# Substitutions in a minibinder against dephospho-CoA kinase

The target was dephospho-CoA kinase, possibly a single domain of it, from unclassified Candidatus Saccharibacteria.

Target sequence: MTRYSNVKLLAFVGLPGSGMSTAANYLRTKHFPSVYFGGVILQAMNEARLEHTAENERTFREQFRQNKGTTGVVDVIIPQIYDLIEAGQHSIVLDGLYSWDEYKALKSEFPQSLTVVALTAPRITRHRRLAIRPSRPLTNAEASQRDWSEIEQLQKGGPIAIADYFLENTGSVEELYENVEQLLDTIKFRL

Starting binder sequence: VLVLGFINPNMFYVMVQRGDDSDHKFFDTFEEAKAYYEETKRDGDIDDNIRSFEIAERIWLRRQR

A model of the two together, with the target as the first chain:
């Protein structure tokens, strides 16, 4: 709402292996409040008694979009954002913004508060990260399939293309943290 | 990091985040989520996001009217 004009919403977007979770998780350790888009899906899976695996979450998210519409997750997220604002929070992390339709809904609701940051890395770098990660590593074929699915089924391309800032994530985790901190200073995203 | 979050006024979660991995447990009441959060904080070698707890508590208290 325009009466909450000091509110800043920060979203990280990107393809798998680009570092979205690393950036969002870093901000959680810095005590920034967040809304977790994945939590909406996990809760719905829990009601359906599905095991909480990354593959089930991704597949269920696709089904959720078909059943609840392309803004189904964000329709749950928007009230959470207002609850945080009414609880006195003014710098809120949006963890898990994916689709073009979700972006449009959030931009319509918060036209001057939303900053979208695209985390980028070459495809080979992203796929290598996914192949060597300790939890649920992916083969190149699986990573390629996931890229394709997220672009075609979840409409991830739009938010990445229209992002307000681009951060290349090809170095160390510490370099990513430093670049995130510089971005927070630039946009005045503070507790 | 240990986080207490909410989906709506009747659904809370406790997230245990270790690096890029996270586990979630869902609760129908704030009291259950608080109990699990405090148990996990006491028993685990994990830093907590105390602001997340305080925010969730504030939201829950507002909804009790």

Binding was never measured; every structure and outcome below is a computational prediction.

1. S22R replaced a serine in the binder's third strand that had no stable contact with the target. The variant was predicted to bind more strongly than the starting design and became the best design so far. Arg22 formed a salt bridge with target Asp95, hydrogen-bonded to Asn25 and packed against Tyr36. These gains apparently outweighed the like charge of nearby target Arg28.

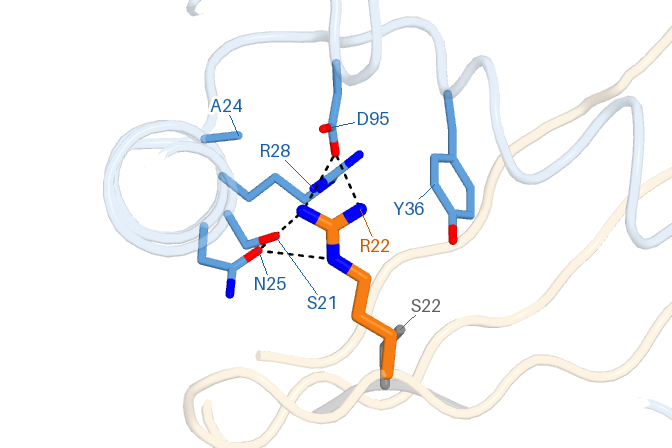
S22R near target Asn25, Arg28, Tyr36 and Asp95, with the old side chain in gray, the new one in orange and target residues in blue. Each close-up shows one of several predicted models, with close polar atoms joined by dashes; the text goes by what most predictions agree on, which may be fewer bonds.

2. R62V removed an arginine in the binder's second helix that rested against target Glu86. In the model, it came out about level with the best design so far, and it was not kept. Val62 made no lasting contact, suggesting that the packing against Glu86 had contributed little.

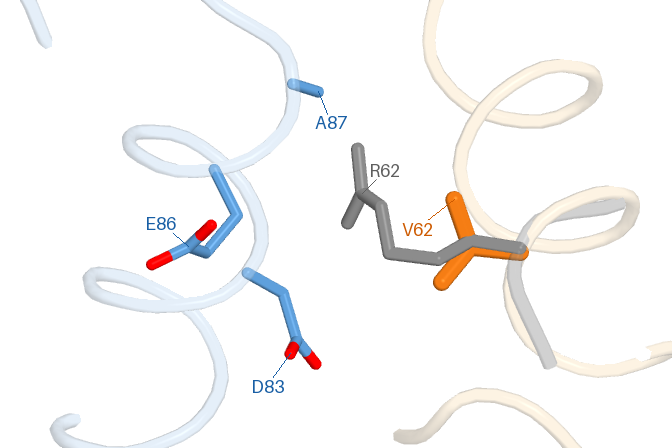
R62V with target Asp83, Glu86 and Ala87.

3. R51K, I55N and I59T together altered the binder's second helix. Arg51 had packed against target His31 and Leu191 and hydrogen-bonded to Gln89, Ile55 had lain against Gln89, and Ile59 against Asp83 and Ala87. The combination seemed highly unfavorable to predicted binding and was dropped. The binder could no longer be placed reliably on the target. Making both isoleucines polar may have undermined the helix's packing, but their effects could not be separated from that of R51K.

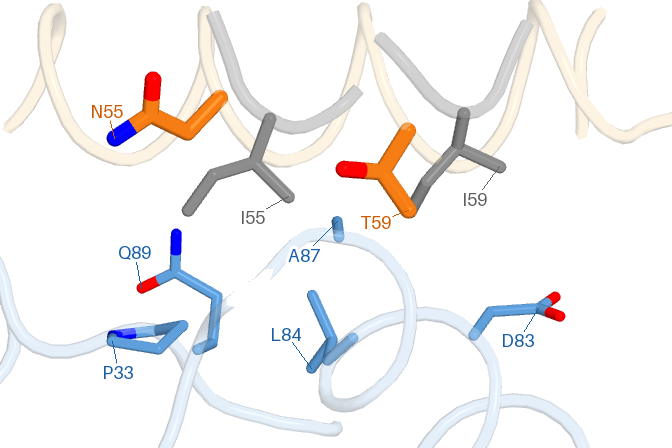
I55N and I59T with target Pro33, Asp83, Leu84, Ala87 and Gln89.

4. M15V shortened a residue in the binder's second strand that packed against target Arg28 and Tyr36. Modelled engagement with the target weakened, and Met15 was retained. Val15 reached only Tyr36, and binder His24 also lost its packing against that ring. The short, branched valine probably could not span the surface that the flexible methionine had covered.

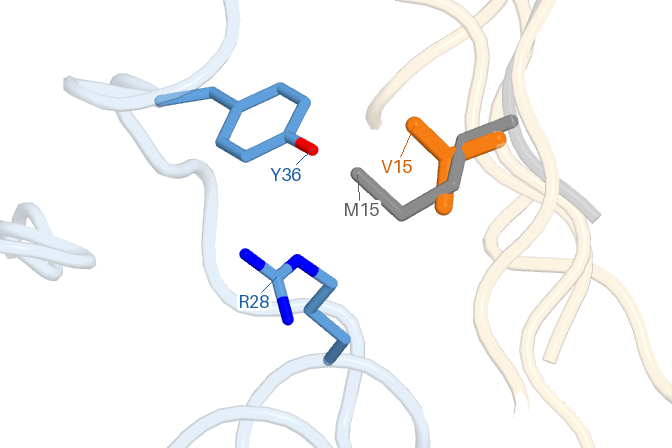
M15V with target Arg28 and Tyr36.

5. I59V trimmed a methyl group from the binder's second helix, where Ile59 touched target Asp83 and Ala87. The variant was predicted to bind about as strongly as the best design so far and was not adopted. Val59 kept only the Asp83 contact, while binder Ile55 gained packing against target Pro33. A slightly smaller hydrophobic side chain appeared sufficient here.

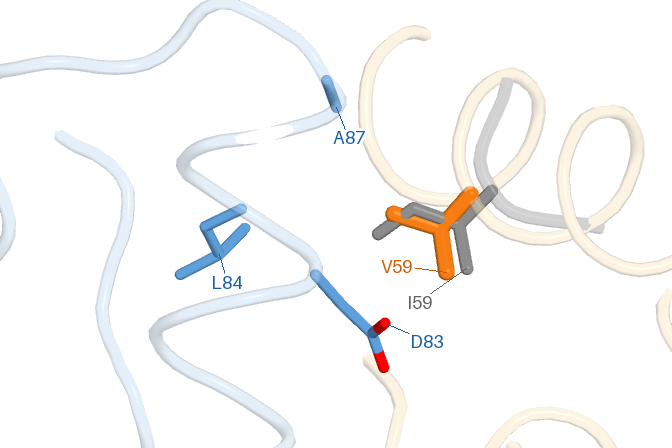
I59V with target Asp83, Leu84 and Ala87.

6. R22A removed the third-strand arginine that paired with target Asp95 and contacted Asn25 and Tyr36. It came out behind the best design so far in the prediction, so Arg22 stayed. Alanine, like the original serine, made no persistent contact. Both results suggested that this position needed a long side chain able to reach the target's polar groups.

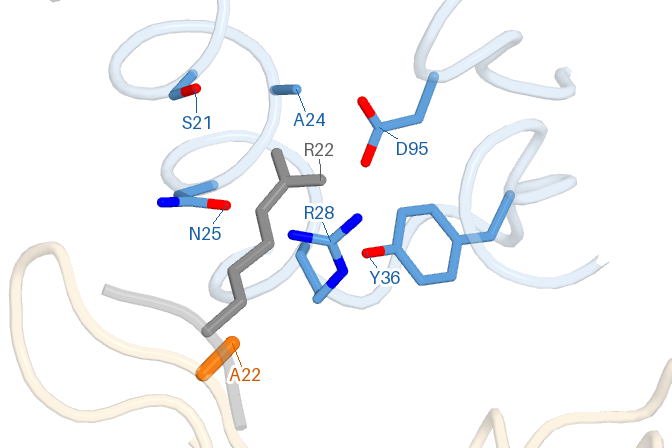
R22A with target Asn25, Arg28, Tyr36 and Asp95.

7. R62W put a large aromatic ring in place of the binder arginine lying against target Glu86. The substitution seemed inconsequential for predicted binding and was set aside. Despite its size, Trp62 found no stable partner, consistent with a peripheral position near the end of the helix.

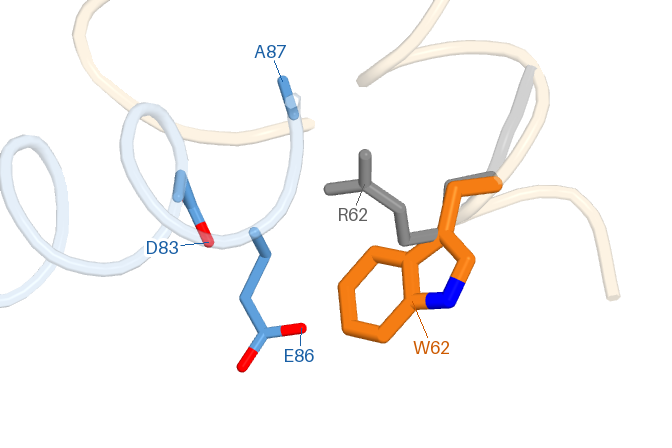
R62W with target Asp83, Glu86 and Ala87.

8. D43K, in the binder's first helix, was combined with L61D and R63H in the second. None of the old residues had a stable target contact in the best design so far, although Arg63 had paired with target Asp83 in the starting model. Predicted engagement strengthened, and all three substitutions were carried forward. His63 only grazed Asp83, Lys43 and Asp61 made no lasting contact, and binder Arg22 lost its packing against target Tyr36. The contacts did not explain the gain, and no single substitution could be credited.

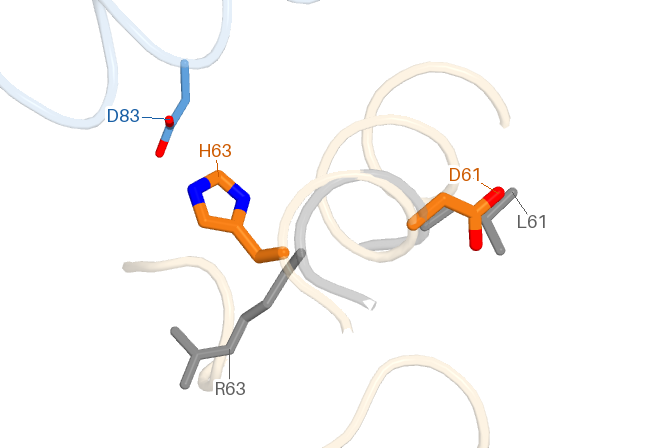
R63H and L61D with target Asp83.

9. I7V, P9G and Q17N altered the binder's first strand, the following loop and the second strand. Ile7 had packed against target Gly39 and Gln43 and made a backbone hydrogen bond to Gln80. Pro9 had brushed Asp83, and Gln17 had packed against Asn25 and bonded to its backbone. The variant was predicted to bind far less strongly than the best design so far and was discarded. Val7 scarcely reached Gln80 and Gly9 had no stable contact, although Asn17 still packed against and bonded to Asn25. Lost anchoring at position 7 and a more flexible loop were both plausible causes, but neither was isolated.

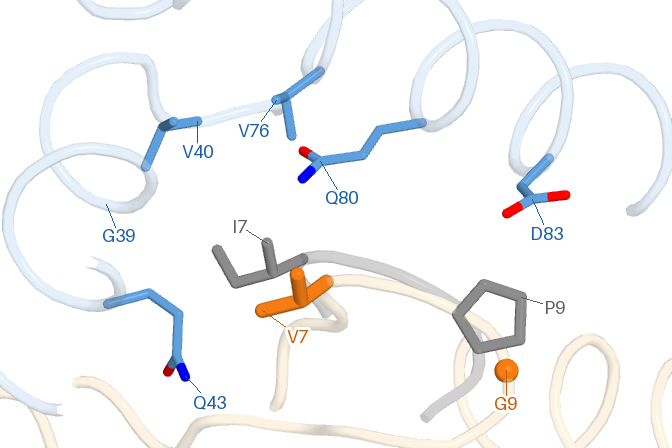
I7V and P9G with target Gly39, Val40, Gln43, Val76, Gln80 and Asp83.

10. R62A truncated binder Arg62, which by then both packed against target Glu86 and formed a salt bridge with it. The computed result was about level with the best design so far, and the substitution was not kept. Ala62 made no stable contact, while binder Asp21 gained a hydrogen bond to target Ser135. The salt bridge was probably worth little, as is common for pairs exposed to water.

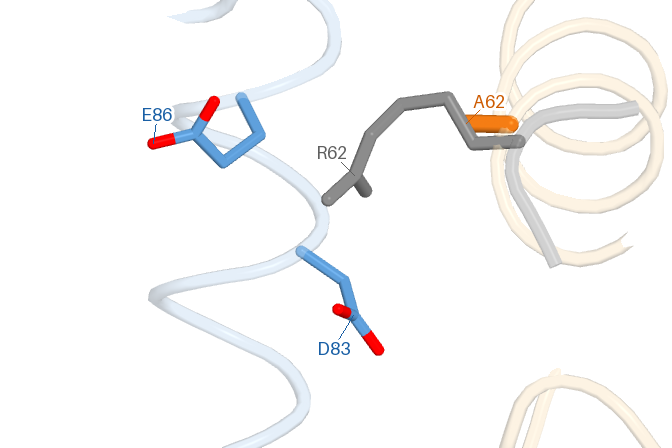
R62A with target Asp83 and Glu86.

11. F26Y added a hydroxyl to the ring in the binder's third strand that packed against target Leu42, Gln43 and Asn46. It appeared strongly unfavorable to modelled binding, and Phe26 was retained. Tyr26 kept Leu42 but exchanged the other contacts for His52. Hydrogen bonds from binder His24 to target Tyr36 and from binder Asn49 to the target Arg28 backbone also disappeared. The site may have accommodated the polar tip poorly, displacing the ring and its neighbors.

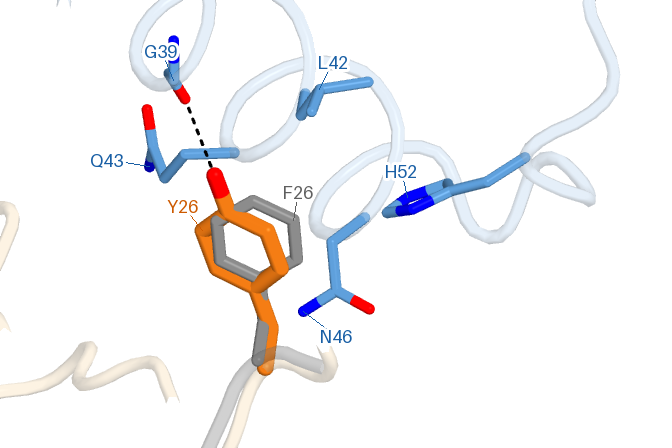
F26Y with target Leu42, Gln43, Asn46 and His52.

12. Q17G removed the second-strand side chain that packed against target Asn25 and hydrogen-bonded to its backbone. Predicted engagement fell sharply, and the variant was dropped. Gly17 was left with only marginal contact to Asn25. Besides giving up these interactions, glycine may have destabilized the binder's sheet, since it generally suits strands poorly.

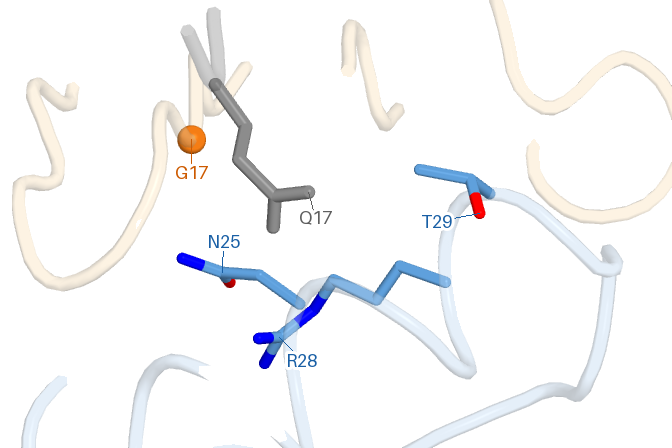
Q17G with target Asn25, Arg28 and Thr29.

13. F6L, in the binder's first strand, was combined with I59H and H63N in its second helix. Phe6 had packed against target Gln80, Asp83 and Leu84, Ile59 had rested on Asp83, and His63 had lightly touched it. The variant was predicted to bind much less strongly than the best design so far and was not kept. No reliable bound arrangement emerged. As in variant 3, position 59 had become polar, which was suggestive but did not establish the cause.

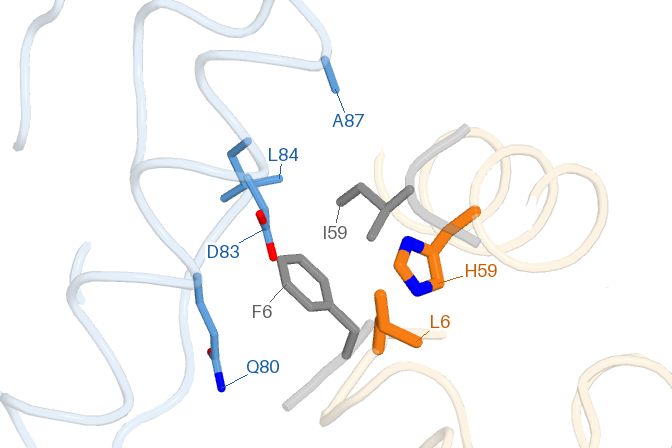
I59H and F6L with target Gln80, Asp83, Leu84 and Ala87.

14. I7T, H24Y and N49G altered the binder's first strand, its third strand and a loop. Ile7 had contacted target Gly39, Gln43 and Gln80. His24 had packed against Tyr36 and Leu42 and bonded to Tyr36, while Asn49 had touched His31 and bonded to the Arg28 backbone. The combination came out far behind the best design so far in the model and was discarded. Thr7 kept its Gly39 and Gln80 contacts and hydrogen-bonded to Gln43, Tyr24 kept only the packing, and Gly49 lost its contacts. Binder Tyr13 and Met15 also separated from target Tyr36. Looser packing there may have contributed, but no one substitution could be blamed.

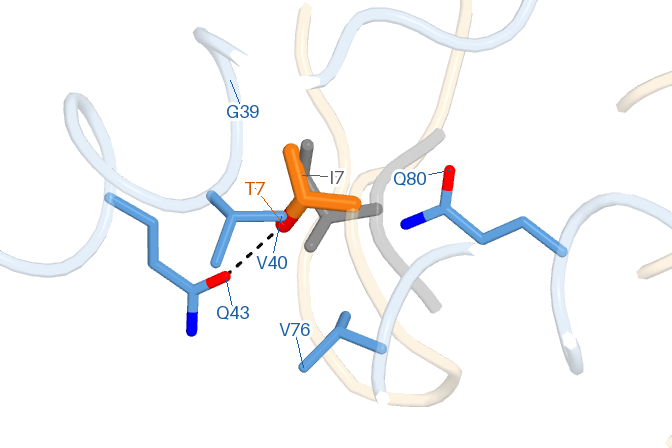
I7T with target Gly39, Val40, Gln43, Val76 and Gln80.

15. F6L alone replaced the first-strand ring lying against target Gln80, Asp83 and Leu84. It seemed to make little difference to predicted binding and was not adopted. Leu6 only skimmed Gln80, but new contacts elsewhere, including binder Val3 and Gln17 with target Arg28, may have compensated. The large loss in variant 13 therefore probably required one or both helix substitutions, possibly acting together with F6L.

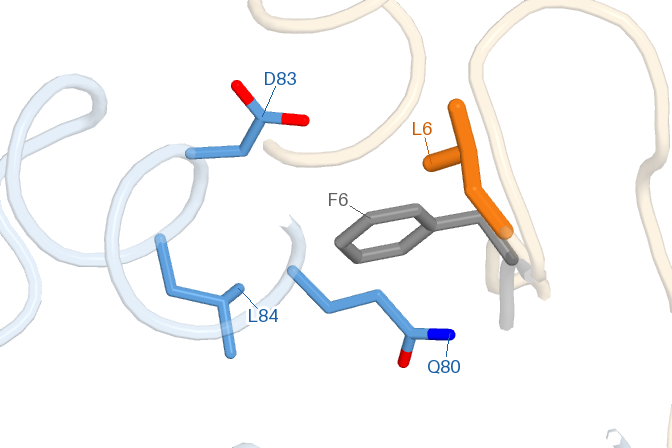
F6L with target Gln80, Asp83 and Leu84.

16. H24L replaced the third-strand histidine that packed against target Tyr36 and Leu42 and hydrogen-bonded to Tyr36. Modelled engagement increased, and the variant became the best design so far. Leu24 kept both packing contacts without the hydrogen bond. Binder Arg22 regained its packing against Tyr36, although binder Gln17 and Asp20 lost their hydrogen bonds to the target. An aliphatic side chain probably suited this hydrophobic patch better than the polar imidazole had.

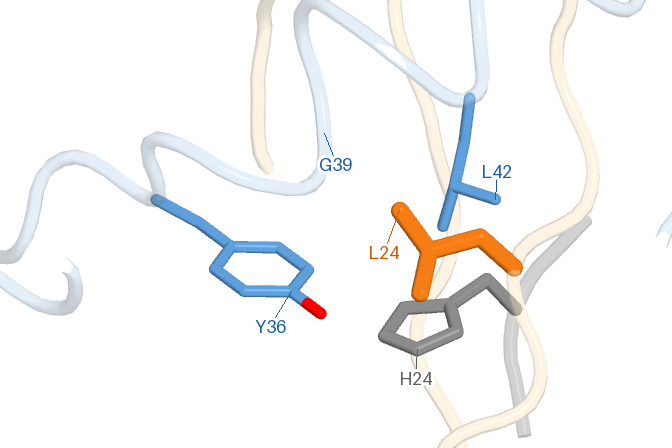
H24L with target Tyr36, Gly39 and Leu42.

17. F26R introduced a charge where binder Phe26 packed against target Leu42, Gln43 and Asn46. The variant was predicted to bind far less strongly than the best design so far and was dropped. Arg26 made only glancing contact with Asn46. Together with F26Y, this suggested a site that preferred a wholly nonpolar ring.

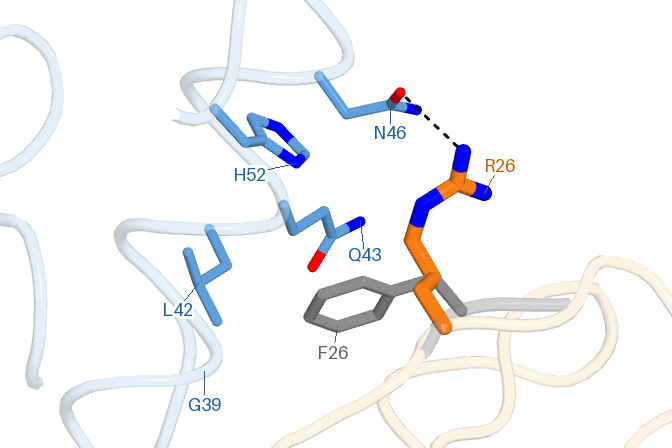
F26R with target Leu42, Gln43, Asn46 and His52.

The best design overall was variant 16, carrying S22R, H24L, D43K, L61D and R63H. It was predicted to bind far better than the starting design, with a confidently modelled interface.

Final binder sequence: VLVLGFINPNMFYVMVQRGDDRDLKFFDTFEEAKAYYEETKRKGDIDDNIRSFEIAERIWDRHQR

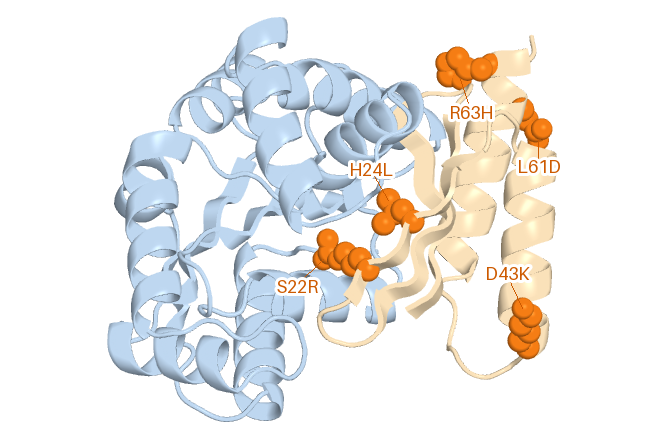
The final complex, with the target in pale blue, the binder in pale orange and side chains that differ from the start as orange spheres.

The predictions favored a binder sheet covering target Tyr36 and Leu42 with nonpolar side chains: a long methionine at binder position 15, leucine at 24 and phenylalanine at 26. Beside these, they favored binder Arg22 reaching target Asp95 and binder Gln17 lying against target Asn25. Binder Ile7, Asn49, Arg51 and Ile55 also formed part of the interface, but were changed only in combinations, all predicted to be much worse, so their individual importance remained uncertain. Binder position 59 accepted isoleucine or valine, position 6 tolerated leucine, and position 62 was indifferent to every replacement tried. The predictions argued against short side chains at binder positions 15 and 22, glycine at 17, a hydroxyl or positive charge at 26 and, less certainly, polar residues at 59.